The target is the DUF222 domain-containing protein from Prauserella shujinwangii.

Target sequence: MTEGSGDAELLTSILEHHLAIRRLEDLRLALIAEIDREGVARQAGYPGTVELVMDLLLLDRRQARRVVAEARDRAPLGAEHRGTSGRDP

Starting minibinder: MAEEENSENRRPMTEEEKQAFVEELFEGALEFIEEYDLGEFSDEEIQELVDEFMAKMREKFGITDNPDNIRWFNAMKKIAFLLLKILVREAQ

Modelled complex:
Amino acid sequence: MTEGSGDAELLTSILEHHLAIRRLEDLRLALIAEIDREGVARQAGYPGTVELVMDLLLLDRRQARRVVAEARDRAPLGAEHRGTSGRDP
Amino acid sequence: MAEEENSENRRPMTEEEKQAFVEELFEGALEFIEEYDLGEFSDEEIQELVDEFMAKMREKFGITDNPDNIRWFNAMKKIAFLLLKILVREAQ
């Protein structure tokens, strides 16, 4: 009914929801990066971060690999080489 | 007179129980940030909050001494601590 007022309130609500969703996604990625950096998976008896994330987020291995890779890509420098372990053949 | 309750102590958590636990973990962490000024807490004080919360969570979800349950629960305790540390960092 009130076109201008209703539109502004709707746009504000949509923007707030988008920002909240983005913050939660960033939080999840930051958490996974910290889990990886701290070595939590192996401390708890998992083979690696991917396997722990599978249980944490109930993802299959392919999905978990993707999320972990994304988390590592956004982590501070020094993490970009860990995906391949760095072993020299 | 023999007790046959050993099988109940070996029950693994279901995926539904794990999902509910993780959801409550995240919700609880957000409630802690809103309720307390954790930025003034030491790491030791944060760890004590985590230990108390996780003890209540273990009791609520009936997490048994099954080795897979214990491994998962220990991971969740470490994750809860890291989650609170991240939230404190972002709240500043």

All structures and binding outcomes described here were computed, and none was measured.

The first trial introduced R71K into the binder and left its predicted affinity about unchanged. In the binder's third helix, R71 had rested against target A44, G45 and Y46. Lysine kept the charge and the last two contacts, while binder A75 lost touch with target L52. Arginine itself seemed dispensable, but with nothing gained, the starting design remained the current lead.

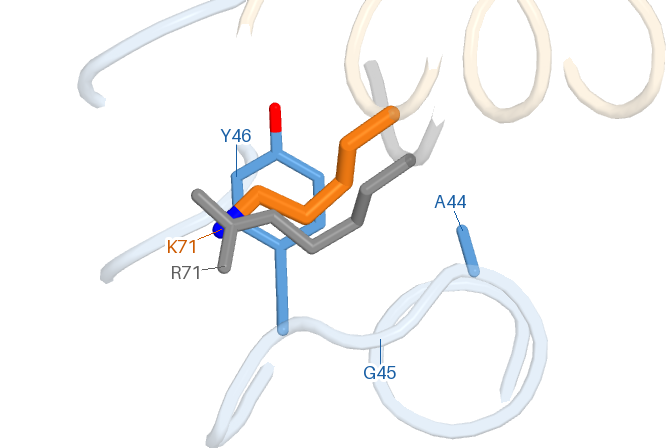
R71K beside target A44, G45 and Y46, with the old side chain in gray, the new one in orange and the target's residues in blue. Here and below, any dashes link polar atoms that lie close in one sampled model; the text counts only contacts that most of the models share.

Q19T, in the first helix, was predicted to make the binder neither tighter nor looser. Both glutamine and threonine only grazed target L58. Binder K18 gained a contact with L58 and binder W72 a hydrogen bond to the backbone of target D55, yet these brought no clear benefit.

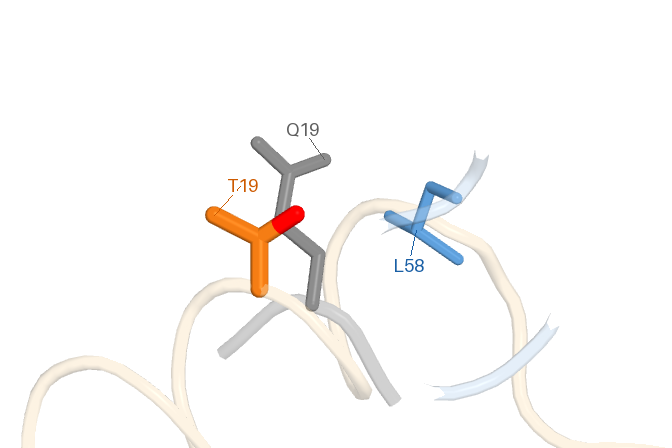
Q19T with target L58.

After I86M, the binder was predicted to bind about as before. In the third helix, isoleucine had touched target A30, L31 and E34. Methionine traded E34 for target L27, which binder L83 no longer reached. One sizeable hydrophobic side chain could apparently stand in for another here.

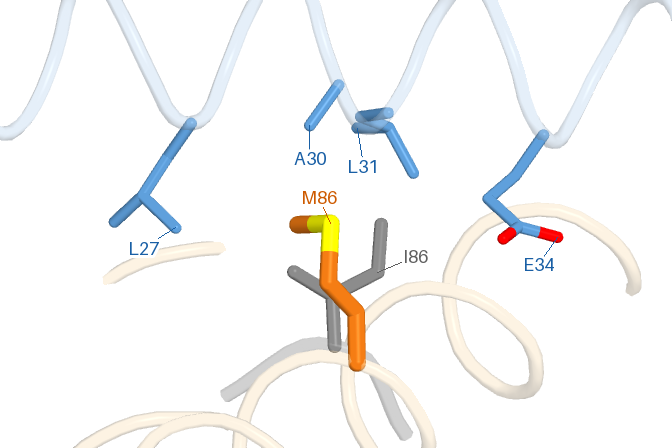
I86M with target L27, A30, L31 and E34.

Carrying L83V, the binder was expected to attach less firmly. Leucine, one helical turn before position 86, had spanned target L27 and L31, but the shorter valine reached only L31. Binder E90 picked up a contact with L27, though a charged residue was probably a poor substitute on that greasy surface.

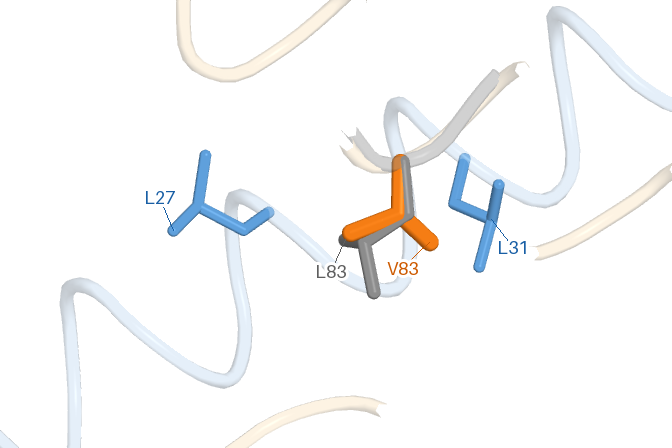
L83V with target L27 and L31.

After I86E, the predicted affinity was lower. Glutamate touched target L27 but gave up isoleucine's packing with A30, L31 and E34, and it brought a negative charge close to that of E34. The salt bridge from binder R89 to E34 also disappeared. Lost hydrophobic contact and charge repulsion plausibly both contributed.

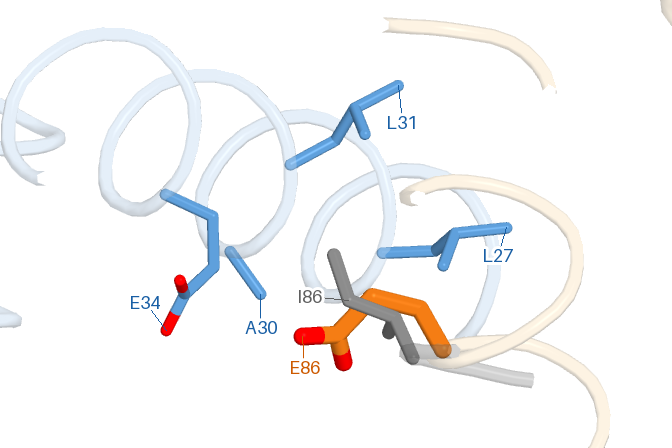
I86E with target L27, A30, L31 and E34.

Introducing I79Y sharply decreased the predicted affinity. Midway along the third helix, I79 had nestled among target L31, I35, L52 and L56. With tyrosine, the complex could not be modelled reliably, so its new contacts were unknown. A large ring with a polar tip may simply not have fitted this hydrophobic pocket.

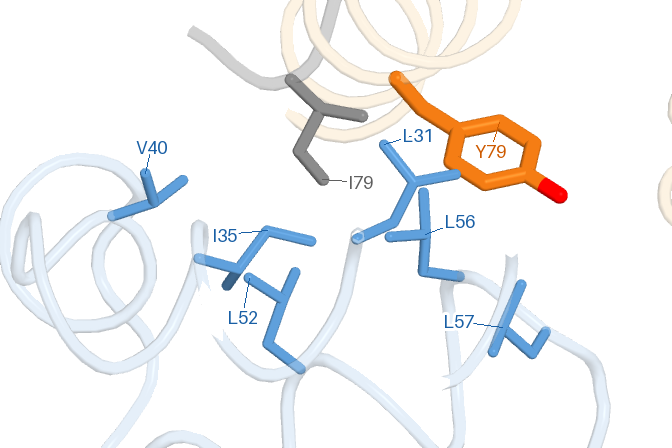
I79Y with target L31, I35, V40, L52, L56 and L57.

L83M was predicted to make the binder much looser than the current lead. Methionine lost leucine's contact with target L27 and only brushed L31. Farther away, binder R71, W72 and A75 parted from target Y46, D55 and L52, respectively. Since valine had also fallen short, leucine's particular length and branching seemed to help seat the helix.

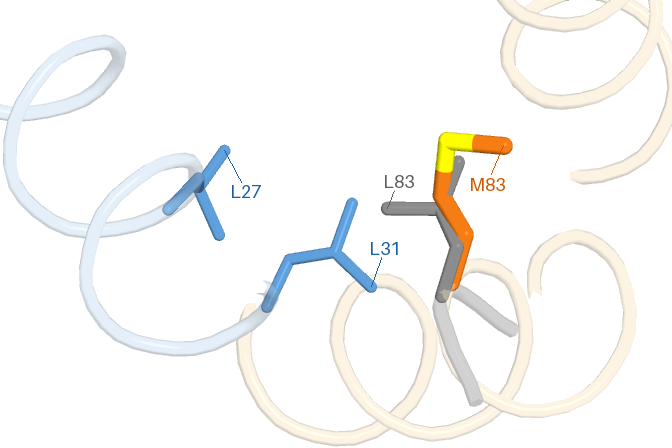
L83M with target L27 and L31.

After I79L, the binder was expected to bind far more loosely. Leucine kept target L31, I35 and L56 but missed L52, a modest change for so large a penalty. Leucine and isoleucine have the same atoms and differ in where they branch, so this result and the tyrosine one suggested a pocket selective for shape.

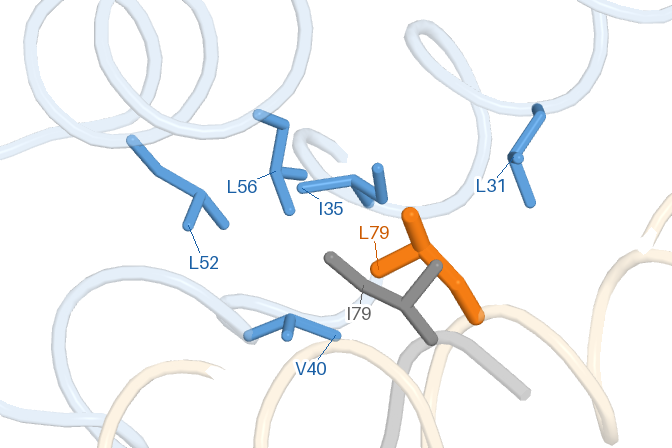
I79L with target L31, I35, V40, L52 and L56.

Carrying E90N, the binder was predicted to hold the target less firmly. Near the end of the third helix, glutamate had made no consistent contact, and asparagine only skimmed target L27. Binder L30 gained target L24, while binder A75 lost target L52. These shifts offered no clear explanation, although asparagine generally supports a helix less well than glutamate.

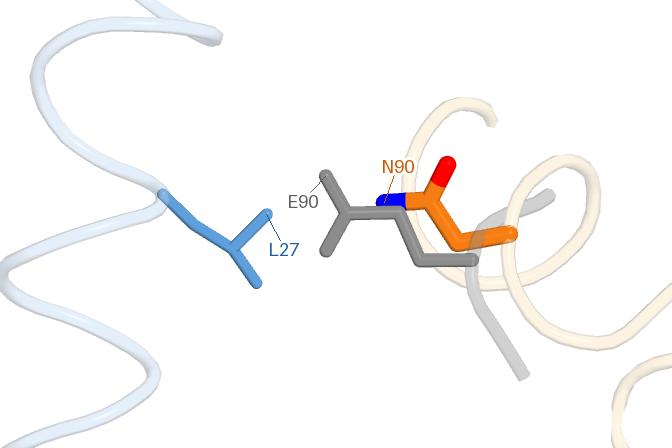
E90N with target L27, the old binder overlaid on the new pose.

After L82Y, the computed affinity was about the same. In the third helix, leucine had lain against target E34, I35 and E38, and tyrosine exchanged I35 for V40. Binder K18 gained target L58, and A75 again lost L52. Bordered by glutamates, this site presumably had more room for a polar ring than the pocket around position 79.

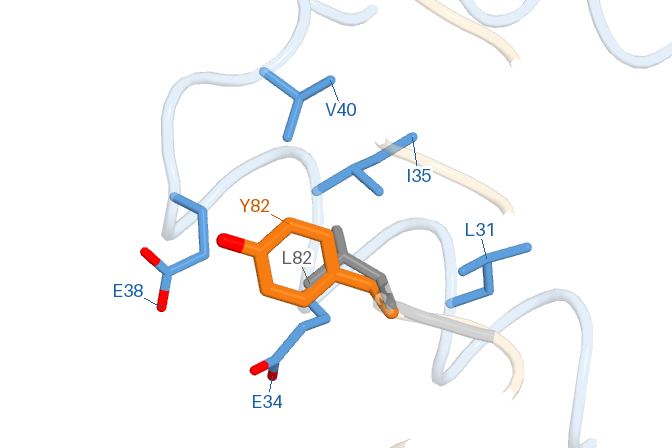
L82Y with target L31, E34, I35, E38 and V40.

Introducing I70Q left the predicted affinity essentially unchanged. Neither side chain at this third-helix position made lasting contact with the target, which probably explained the tolerance. The hydrogen bond from binder K78 to target Q43 vanished at no evident cost.

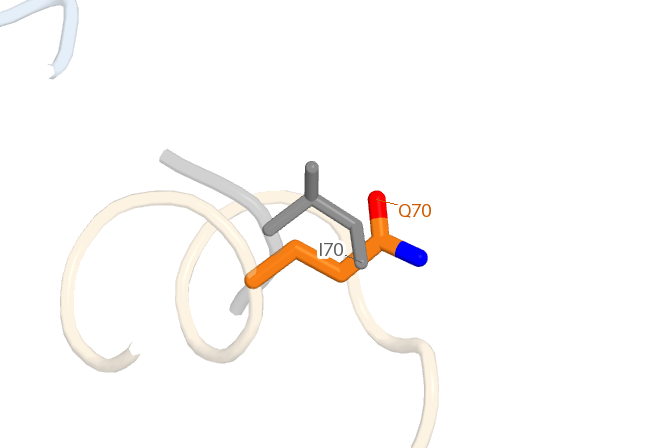
I70Q, with no target residue near enough to be drawn.

I86V was expected to make the binder looser. One carbon smaller than isoleucine, valine kept target A30 and E34 but no longer reached L31. Binder A75 also lost target L52, and binder L83 lost target L27. The tolerated methionine had kept L31, suggesting that position 86 needed enough hydrophobic reach to cover it.

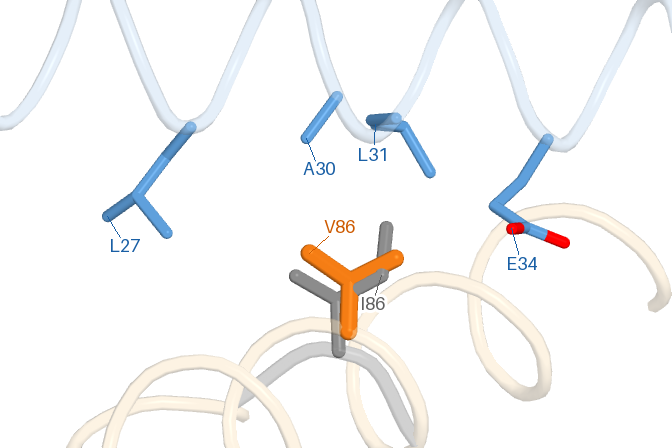
I86V with target L27, A30, L31 and E34.

After I86P, the binder was predicted to bind more loosely. Of isoleucine's three partners, proline retained only a faint touch on target E34. Binder L83 and L87 both left target L27, and the R89 salt bridge to E34 broke, although binder N74 gained target A44. Proline lacks the backbone hydrogen that helices rely on, so it may have distorted this end of the helix as well as removing packing.

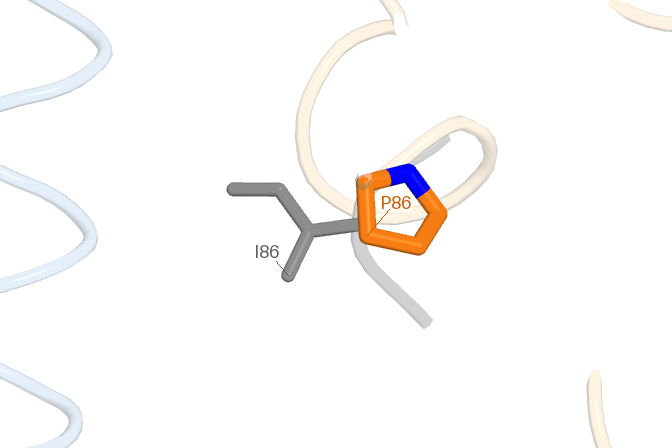
I86P, with the old binder overlaid on the new pose and no target residue near enough to be drawn.

Carrying L82M, the binder was expected to attach less firmly. Methionine kept leucine's contacts with target E34, I35 and E38, so the differences lay elsewhere. Binder R71, W72 and A75 lost target Y46, D55 and L52, and binder E15 came close to the like-charged D55. New contacts from binder F26 to target L57 and from A75 to target A44 apparently did not compensate. Because the bulkier tyrosine had been tolerated, a shift in seating seemed a likelier cause than size.

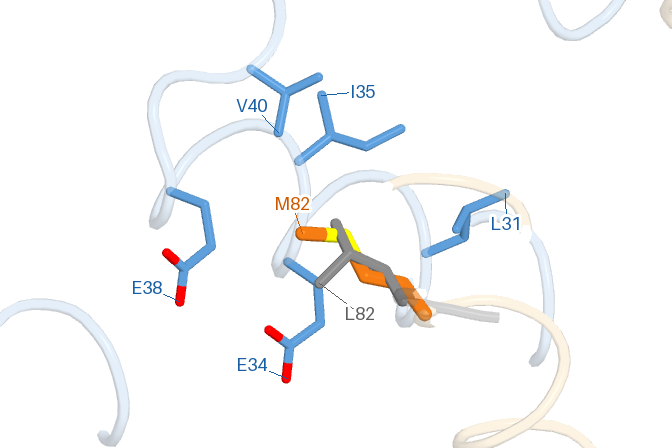
L82M with target L31, E34, I35, E38 and V40.

After E15D, the predicted affinity was higher. In the first helix, glutamate had scarcely reached target L58, whereas aspartate settled against it, and binder I86 lost target A30. The charge was unchanged, so the shorter side chain may have made a neater fit at this edge of the interface. This design became the current lead, and later swaps were made on it.

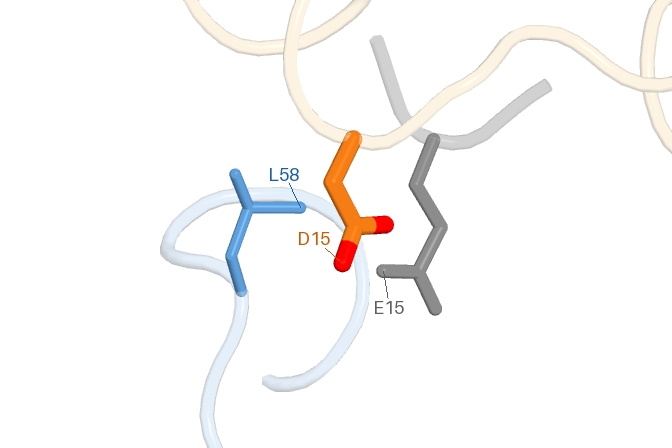
E15D with target L58.

Introducing K78V decreased the predicted affinity relative to the new lead. From the third helix, lysine had stretched along target V40 and Q43. Valine reached only V40, and binder A75 lost target L52. The site seemed to favor length, as lysine's carbon chain can cover a surface that valine is too short to span.

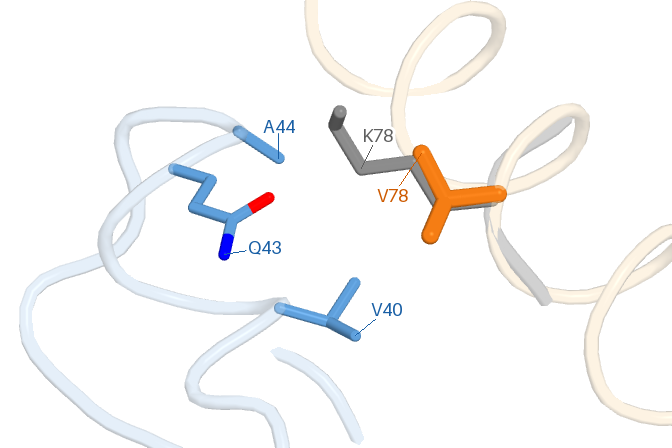
K78V with target V40, Q43 and A44.

A75V was predicted to make the binder much looser than the current lead. Like alanine, valine touched target L52, but binder R71, K78 and L82 lost target G45, Q43 and E38, respectively. Binder I86 regained target A30. With losses on both sides of the swap, the two extra methyl groups had probably wedged the third helix away from the target.

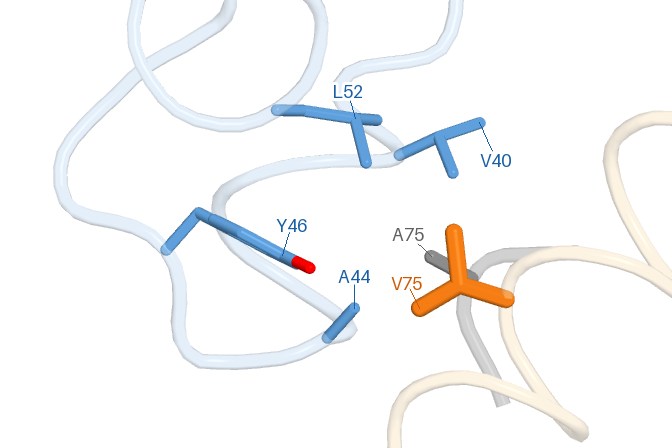
A75V with target V40, A44, Y46 and L52.

After W72F, the binder was predicted to bind tighter. Phenylalanine kept tryptophan's contact with target D55. Binder K18 gained packing against D55 and binder A75 against target Y46, while binder F26 lost a contact with target L27. The smaller ring may have let its neighbors settle closer, and the swap was carried forward.

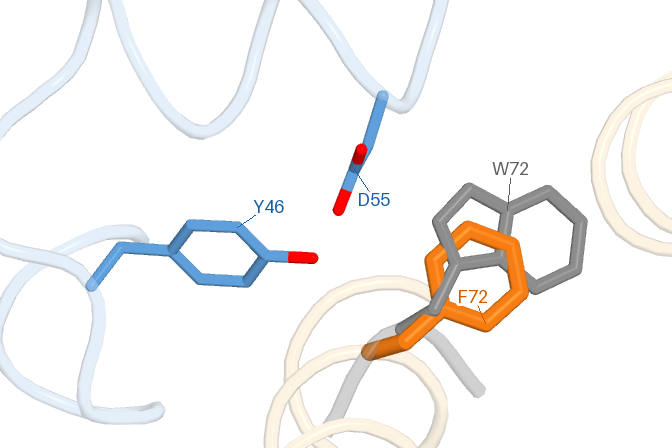
W72F with target Y46 and D55.

The best design overall combined E15D and W72F. It was predicted to bind more tightly than the starting design, with a confidently modelled interface.

Final minibinder: MAEEENSENRRPMTDEEKQAFVEELFEGALEFIEEYDLGEFSDEEIQELVDEFMAKMREKFGITDNPDNIRFFNAMKKIAFLLLKILVREAQ

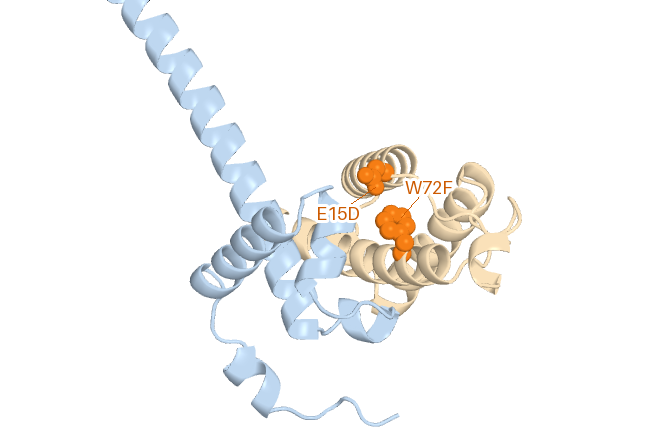
The final complex, with the target in pale blue, the binder in pale orange and the changed side chains D15 and F72 as orange spheres.

For this target, the predictions favored a closely fitted hydrophobic stripe along the binder's third helix. At its center was I79, among target L31, I35, L52 and L56, where even leucine was costly. Position 75 did best as a small alanine against target L52, and position 83 as leucine against target L31. Position 86 needed a hydrophobic side chain long enough to reach L31, either isoleucine or methionine. Position 82 accepted leucine or tyrosine, but not methionine. From the first helix, V22 and F26 covered target L56 and L31, with M76 of the third also on L56, though none of these was varied.

Around that core, the predictions favored aspartate at binder position 15 beside target L58, phenylalanine at 72 beside target D55, and the long lysine at 78 across target V40 and Q43. Binder K18, R89 and E90 formed salt bridges with target D55, E34 and R23 in the final model. Only E90 of these three was varied, and it fared better than asparagine. Positions 19, 70 and 71 each tolerated the one swap tried. The changes to avoid were added bulk at 75 or 79, a different side-chain shape at 79 or 83, shortening at 78 or 86, and proline or a negative charge at 86, next to target E34.